Target, a bacterial GIY-YIG nuclease family protein (possibly one domain of it): MNAINSKTLVWHLYMVRTNRGQLYTGITQDIARRFIEHQEGGKKAAKYLRGKGPLELVFQQEIESRSAALKAEIALKKLPKQQKENLTKNSGRLKPDDLKAFQKK

Starting design, an 89-residue minibinder: DEEERERLRRRIRRLERLLPRAMRTYKERVEQRRAFEREARRLAGGLSGGERRSVRRILRSKKELERFHFEIYLEVKRFLEEARARLAQ

Structure prediction before any mutation:
């Protein structure tokens, strides 16, 4: 039952690491399905990730709404790589204050 | 029809390579979480309140990521079983 109505599904902000160590950021309501779409590299995979497998899921954070998840995705993509790496290693979370700072800009 | 069957065979070969990788990645995450738990237990009485909160946060994140890796393994296995069944038709 992967396609449950939106009342029962949460949004996830996630990062995938490529075979060369690059980080890709996205949002989804179904991490396993989306990851496998990327890993297989077909039409459903992000163009950036094609040919860069094997991939690894290295970060995820539940976000309560699509709007908040989109804002968090934008904020995460603008972070320097070292800060993204810190999230993957220290099990950090993108905080509300980080979102507010992004919105002001 | 034969093009479709050949595409299916290629997908099956790809999934067969991905399945053991997904299991290996899951096992690595389990071991990382267990190692972290052992270290946290060794330090428990000496941690500040802030340090305890950080340990709980990190452990929760490790458990969640571990669970998603297991879900990935299960989905690869399911897709492989489905693809094999379709090819046998």
């Amino acid at each position: 039952m992967n396609a449950i109505n939106s009342k029962t599904l949460v949004w996830h902000l996630y990062m995938v690491r490529t075979n060369r160590g690059q980080l890709y950021t996205g949002i989804t309501q179904d991490i396993a399905r989306r990851f496998i779409e990327h890993q297989e590299g077909g039409k459903k995979a992000a163009k950036y990730l094609r040919g860069k497998g094997p991939l690894e899921l290295v970060f995820q954070q539940e976000i309560e709404s699509r709007s908040a998840a989109l804002k968090a995705e934008i904020a995460l993509k603008k972070l320097p790589k070292q800060q993204k790496e810190n999230l993957t290693k220290n099990s950090g979370r993108l905080k509300p204050d980080d979102l507010k700072a992004f919105q002001k800009k | 029809d034969e093009e479709e069957r050949e595409r299916l065979r290629r997908r099956i070969r790809r999934l067969e390579r991905l399945l053991p990788r997904a299991m290996r990645t899951y096992k690595e995450r389990v071991e990382q979480r267990r190692a972290f738990e052992r270290e946290a237990r060794r330090l428990a009485g000496g941690l500040s309140g802030g340090e305890r909160r950080s340990v709980r946060r990190i452990l929760r994140s490790k458990k969640e990521l571990e669970r998603f890796h297991f879900e990935i393994y299960l989905e690869v296995k399911r897709f492989l079983e489905e693809a094999r069944a379709r090819l046998a038709q």

The site on the target combines a helical stretch from I31 to E40, strand residues H12 and E56 to Q60, and flanking residues P54, L55, N90 and S91. The binder's first helix forms salt bridges with target E40 and E56, while its second covers a largely hydrophobic surface that includes target I31, A32, F35, I36 and L57. All structures and binding outcomes here are predictions, untested by experiment.

Each step mutates the parent, the best design so far. Residues below are the binder's unless marked as the target's.

## Step 1: E37Q

The mutation is E37Q, and the predicted hold on the target is about the same as the parent's. Neither side chain makes steady target contact from this first-helix position, which probably explains why removing the charge matters little. The starting design remains the parent.

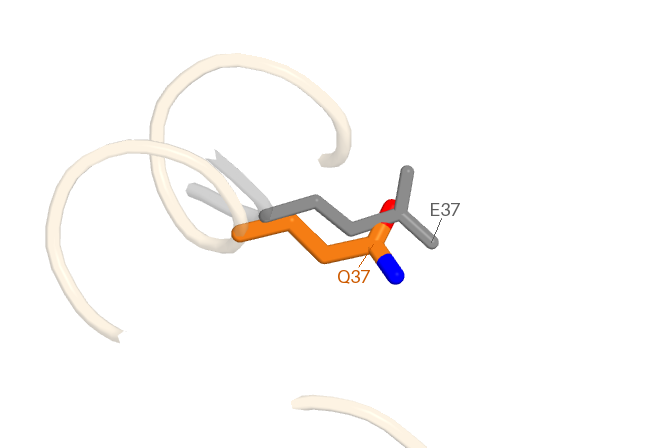
E37Q, with the old side chain gray and the new one orange; target residues, blue in other close-ups, are too distant to appear. In every panel, a dashed line is a polar contact in that particular model; the text counts only contacts that most of the models share.

## Step 2: L18R, F68E, R84E

L18R, F68E and R84E together give a far looser predicted binder, with no reliable pose. In the parent, L18 rests on target Q39, F68 sits against target H12, I31 and Q60, and R84 has no steady contact. Charging the hydrophobic contact positions is the likely cost, though no single mutation can be blamed.

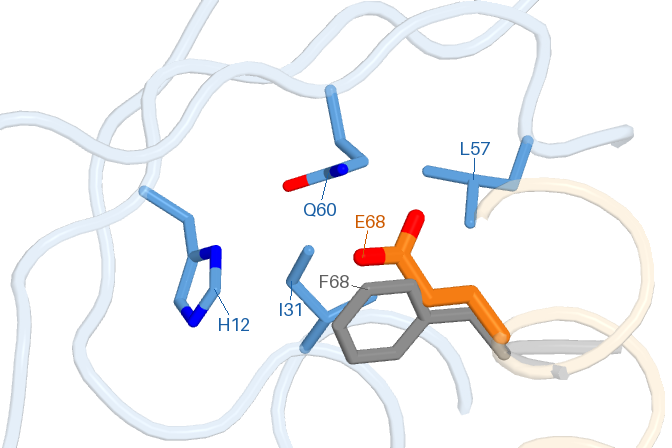
F68E, overlaid on the parent's pose, with target H12, I31, L57 and Q60.

## Step 3: E64L

For E64L, the computed change in binding is a large decrease. On the second helix, E64 hydrogen-bonds to target Q60, whereas leucine can only lie against target Q60 and E62. The pose shifts: R14 loses its salt bridge to target E40, and L65 and I72 lose target V58 and L57, respectively. A polar contact here may help keep the binder aligned.

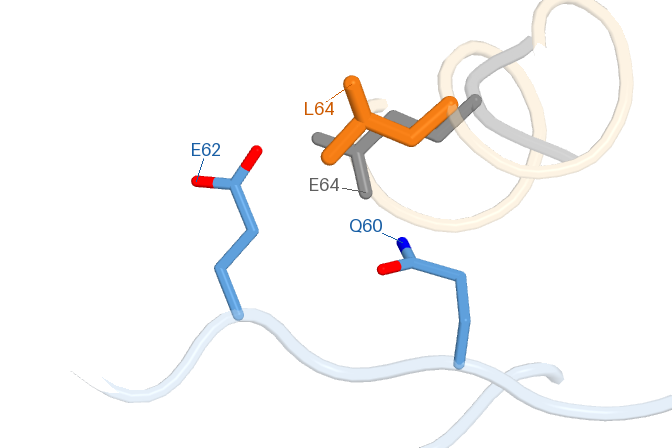
E64L beside target Q60 and E62.

## Step 4: R29F, I58Y, I72F

With R29F, I58Y and I72F, modelled binding appears greatly diminished, and the binder cannot be placed with confidence. Phenylalanine cannot replace the salt bridge from R29 to target E56. The larger rings may also fit poorly where I58 meets target S91 and I72 meets target A32, F35 and L57, but the effects cannot be separated.

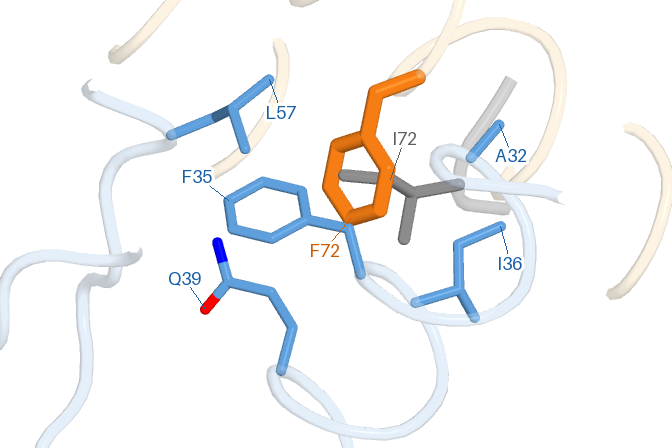
I72F among target A32, F35, I36, Q39 and L57.

## Step 5: V76K

V76K is predicted to be strongly affinity-reducing. Valine on the second helix lies against target I36, and with lysine no dependable pose emerges. A long, charged side chain probably suits this hydrophobic spot poorly, through its size, its charge or both.

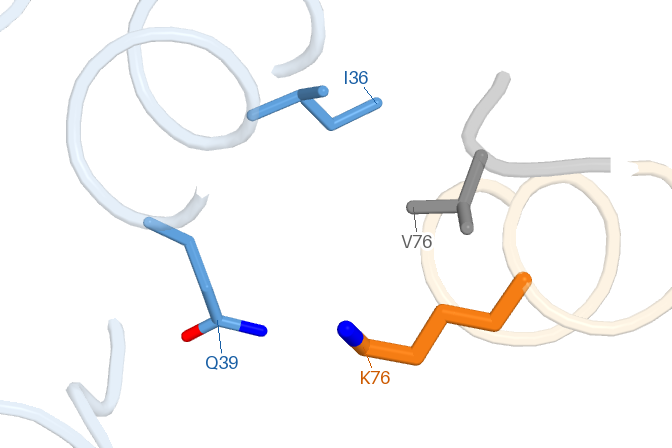
V76K near target I36 and Q39.

## Step 6: R11Y, R21Y, V76W

The mutations are R11Y, R21Y and V76W, and the predicted hold is much looser, with the pose unresolved. In the parent, R11 pairs with target E40, R21 leans on target P54, and V76 meets target I36. Losing the salt bridge and crowding position 76 are both plausible causes.

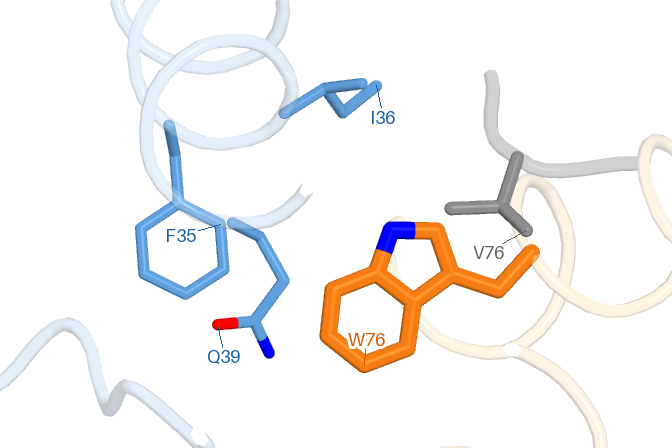
V76W with target F35, I36 and Q39.

## Step 7: R29H, L65Q

R29H with L65Q yields a binder expected to be far weaker than the parent, and its placement is uncertain. Histidine is shorter than arginine and mostly neutral, so it is an unlikely substitute in the salt bridge to target E56. Glutamine brings a polar amide to where L65 covers target L57 and V58. Either could account for the loss.

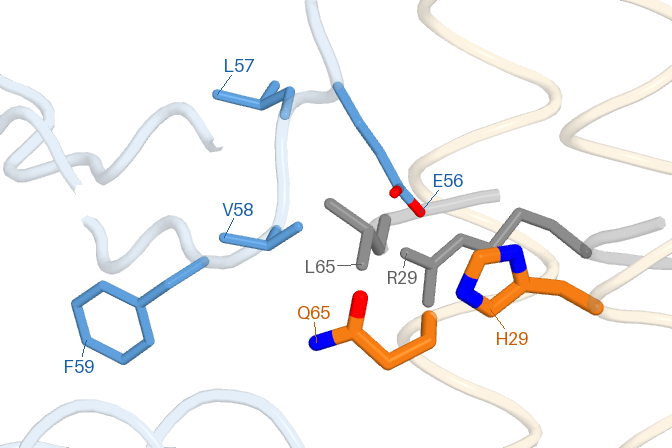
L65Q and R29H along target E56, L57, V58 and F59.

## Step 8: I72M, R78N

For I72M and R78N, computed binding falls sharply, leaving no credible pose. I72 nestles against target A32, F35 and L57, and flexible methionine may fill that space less well than branched isoleucine. R78 has no steady target contact, but asparagine could destabilize the second helix. No mutation has yet been carried forward.

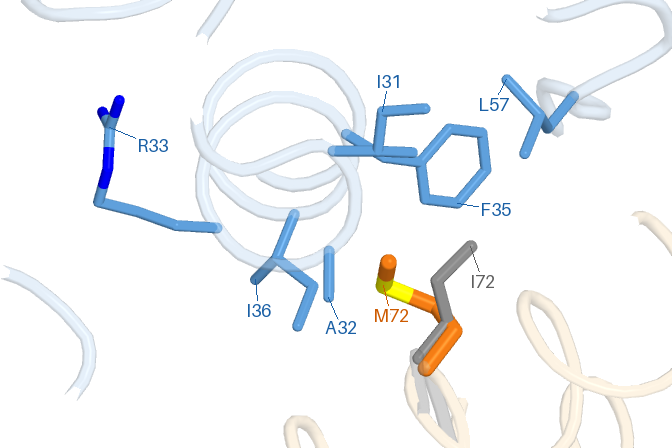
I72M, overlaid on the parent's pose, with target I31, A32, R33, F35, I36 and L57.

## Step 9: T25I, E28R, V76T

In the presence of T25I, E28R and V76T, predicted binding appears greatly enhanced. I25 lies against target E56 as threonine does in the parent, and position 28, previously without a steady partner, now forms a salt bridge to that glutamate. R21 gains a hydrogen bond to the backbone of target L55, while T76 only grazes target I36.

Turning an acid into a base near target E56 is an appealing explanation, although this step does not isolate it. All three mutations enter the new parent.

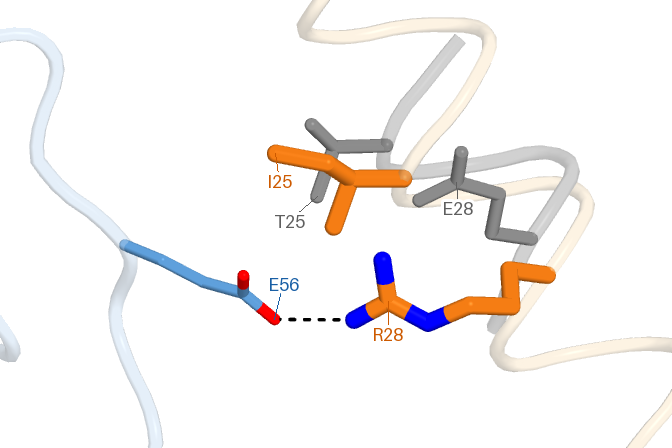
T25I and E28R beside target E56.

## Step 10: H69K, T76L, F79Y

The combination of H69K, T76L and F79Y is modelled as strongly affinity-reducing, with no trustworthy pose. H69 both touches target L57 and hydrogen-bonds to its backbone, a geometry lysine may not reproduce. The other mutations add bulk near target I36, so the cause remains open.

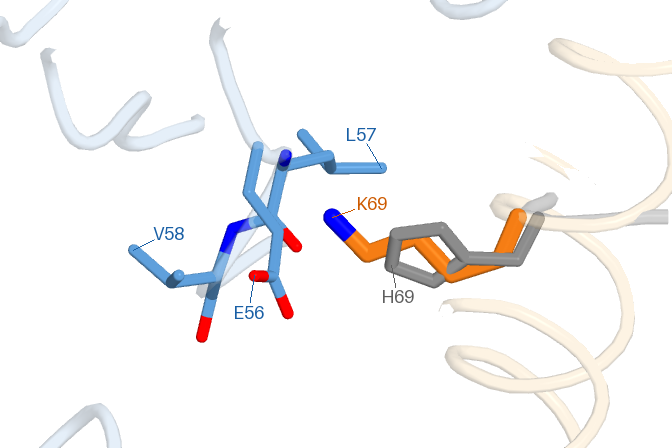
H69K, overlaid on the parent's pose, with target E56, L57 and V58.

## Step 11: R28V

The mutation is R28V alone, and the predicted hold is looser. The salt bridge to target E56 disappears, and valine finds no steady contact in its place. This supports a contribution from R28 without showing that it explains the whole gain in step 9. The parent keeps its arginine.

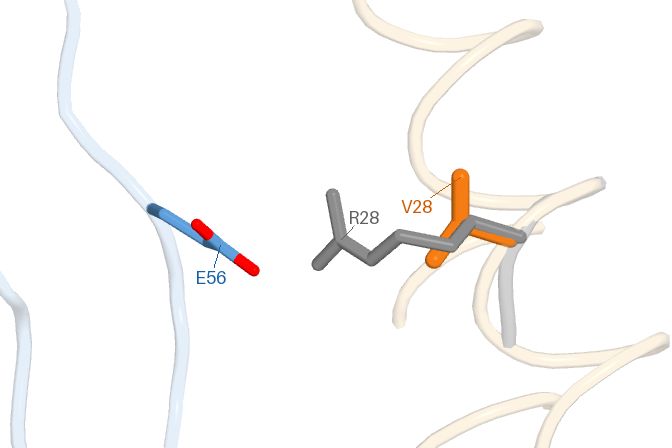
R28V near target E56.

## Step 12: L15Y, I25D, I72Y

L15Y, I25D and I72Y produce a much looser binder in the prediction, and it adopts a different pose. Position 15 goes from brushing target E40 to resting on target P54. Y72 keeps target F35 and hydrogen-bonds to the backbone of target L55, but gives up target A32 and L57. D25 puts a negative charge close to target E56, so repulsion may compound the effect of the bulkier rings.

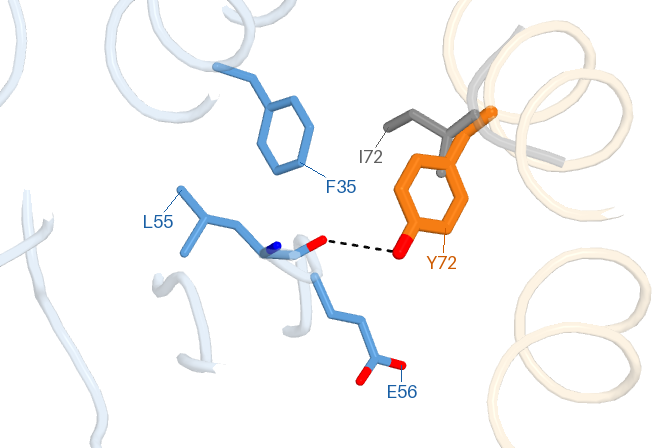
I72Y, with the parent overlaid on the new pose, near target F35, L55 and E56.

## Step 13: E75L

For E75L, the computed change in binding is an increase. Glutamate on the second helix touches target I36, while leucine covers target A32 as well. Elsewhere, I58 gains contact with target N90, and L65 with target F59. A nonpolar side chain seems a better match for this face of the target helix, and E75L joins the parent.

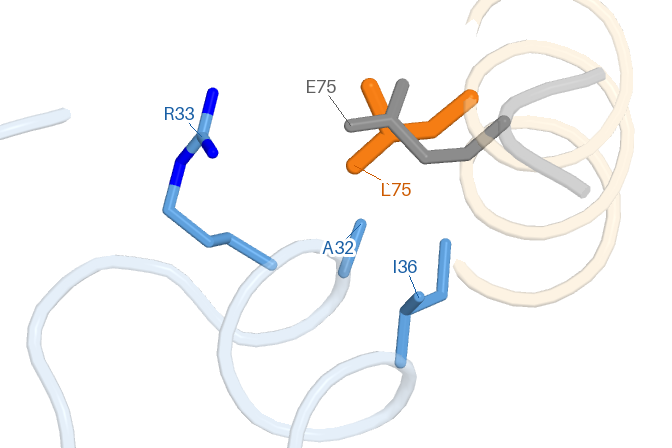
E75L against target A32, R33 and I36.

## Step 14: E64S, F79Y

With E64S and F79Y, modelled binding appears enhanced. Serine keeps the hydrogen bond to target Q60, which leucine loses in step 3, and removes a negative charge close to target E62. Tyrosine preserves the ring contact with target I36. Relief of repulsion is a plausible reason, but neither mutation is tested alone. Both are carried forward, which suggests that F79Y is not the main problem in step 10.

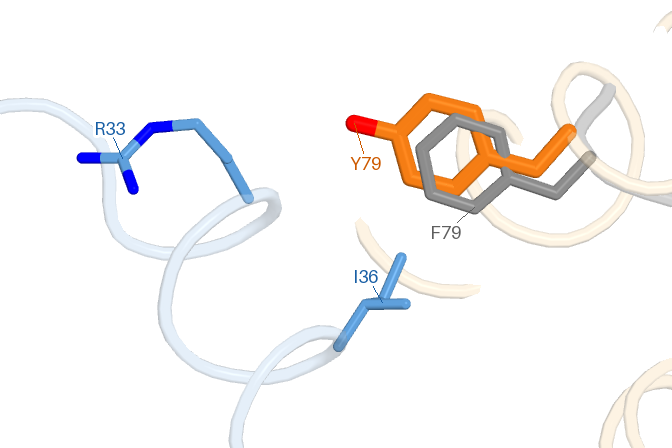
F79Y beside target R33 and I36.

## Step 15: Y79Q

Y79Q is predicted to reduce affinity sharply. Where the ring lies on target I36, glutamine only skims target I36 and E40. F68 gains target L57, but L65 loses target F59 and L75 loses target R33. Since both phenylalanine and tyrosine serve at 79, a broad aromatic surface is probably what matters. The parent keeps Y79.

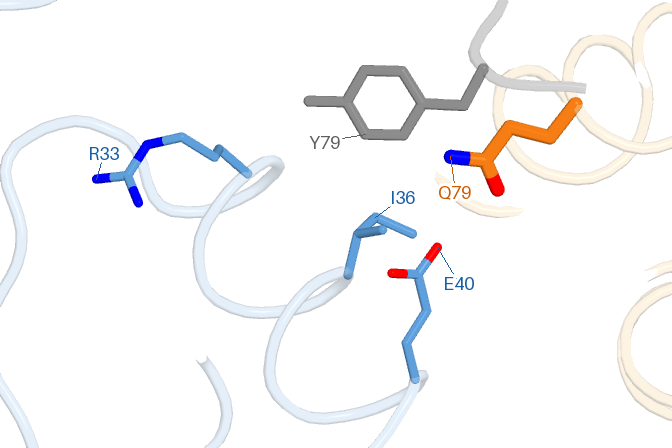
Y79Q with target R33, I36 and E40.

## Step 16: R11E, R28E, F68E

The mutations are R11E, R28E and F68E, and the expected hold is far looser. At 11, a salt bridge to target E40 becomes a meeting of like charges, and at 28 the bridge to target E56 is gone. E68 retains target I31 but loses target H12 and Q60.

The pose shifts, and although Y79 gains a hydrogen bond to target R33, R14 loses its bridge to target E40, I25 leaves target E56, and I58 leaves target N90. Charge mismatch and lost packing probably both contribute, and the parent is retained.

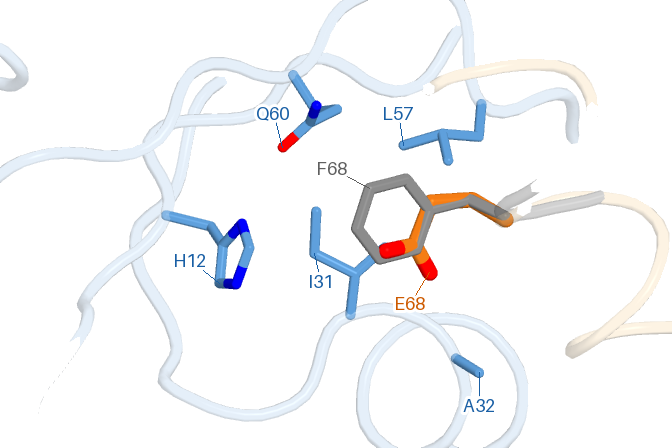
F68E among target H12, I31, A32, L57 and Q60.

## The resulting design

The best design overall comes from step 14. It carries T25I, E28R, E64S, E75L, V76T and F79Y, and is predicted to bind far better than the start, with a confidently modelled interface.

Final sequence: DEEERERLRRRIRRLERLLPRAMRIYKRRVEQRRAFEREARRLAGGLSGGERRSVRRILRSKKSLERFHFEIYLLTKRYLEEARARLAQ

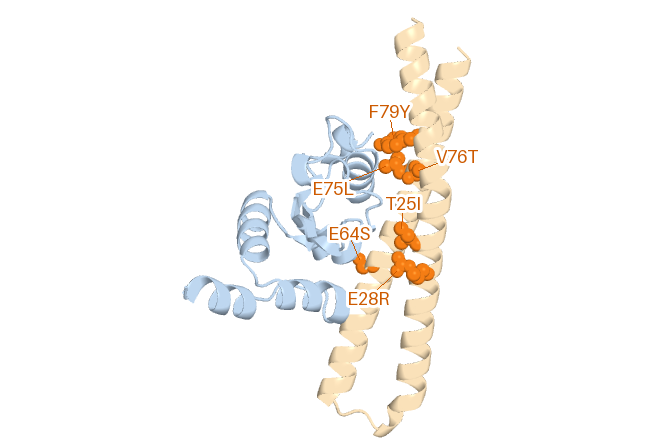
The final complex, with the target pale blue, the binder pale orange, and side chains that differ from the start as orange spheres.

## What this target wants

On the first helix, the predictions favor positive charge facing the target's glutamates: R11 and R14 at target E40, and R28 and R29 at target E56, with uncharged I25 alongside. Only R28 among these is tested by a single mutation.

On the second helix, they favor hydrophobic coverage: L65 over target L57 to F59, F68 at target H12, I31 and Q60, and I72 at target A32, F35 and L57. Leucine at 75 and an aromatic ring at 79, both on target I36, have the most direct support. The preferred design also keeps hydrogen bonds from a small, neutral S64 to target Q60 and from H69 to the backbone of target L57, with a compact residue such as threonine at 76.

The predictions argue against leucine at 64, lysine at 76 and glutamine at 79. On the weaker evidence of combined mutations, they also discourage acids near target E40 or E56, polar replacements at 65 and 68, and larger side chains at 72 and 76.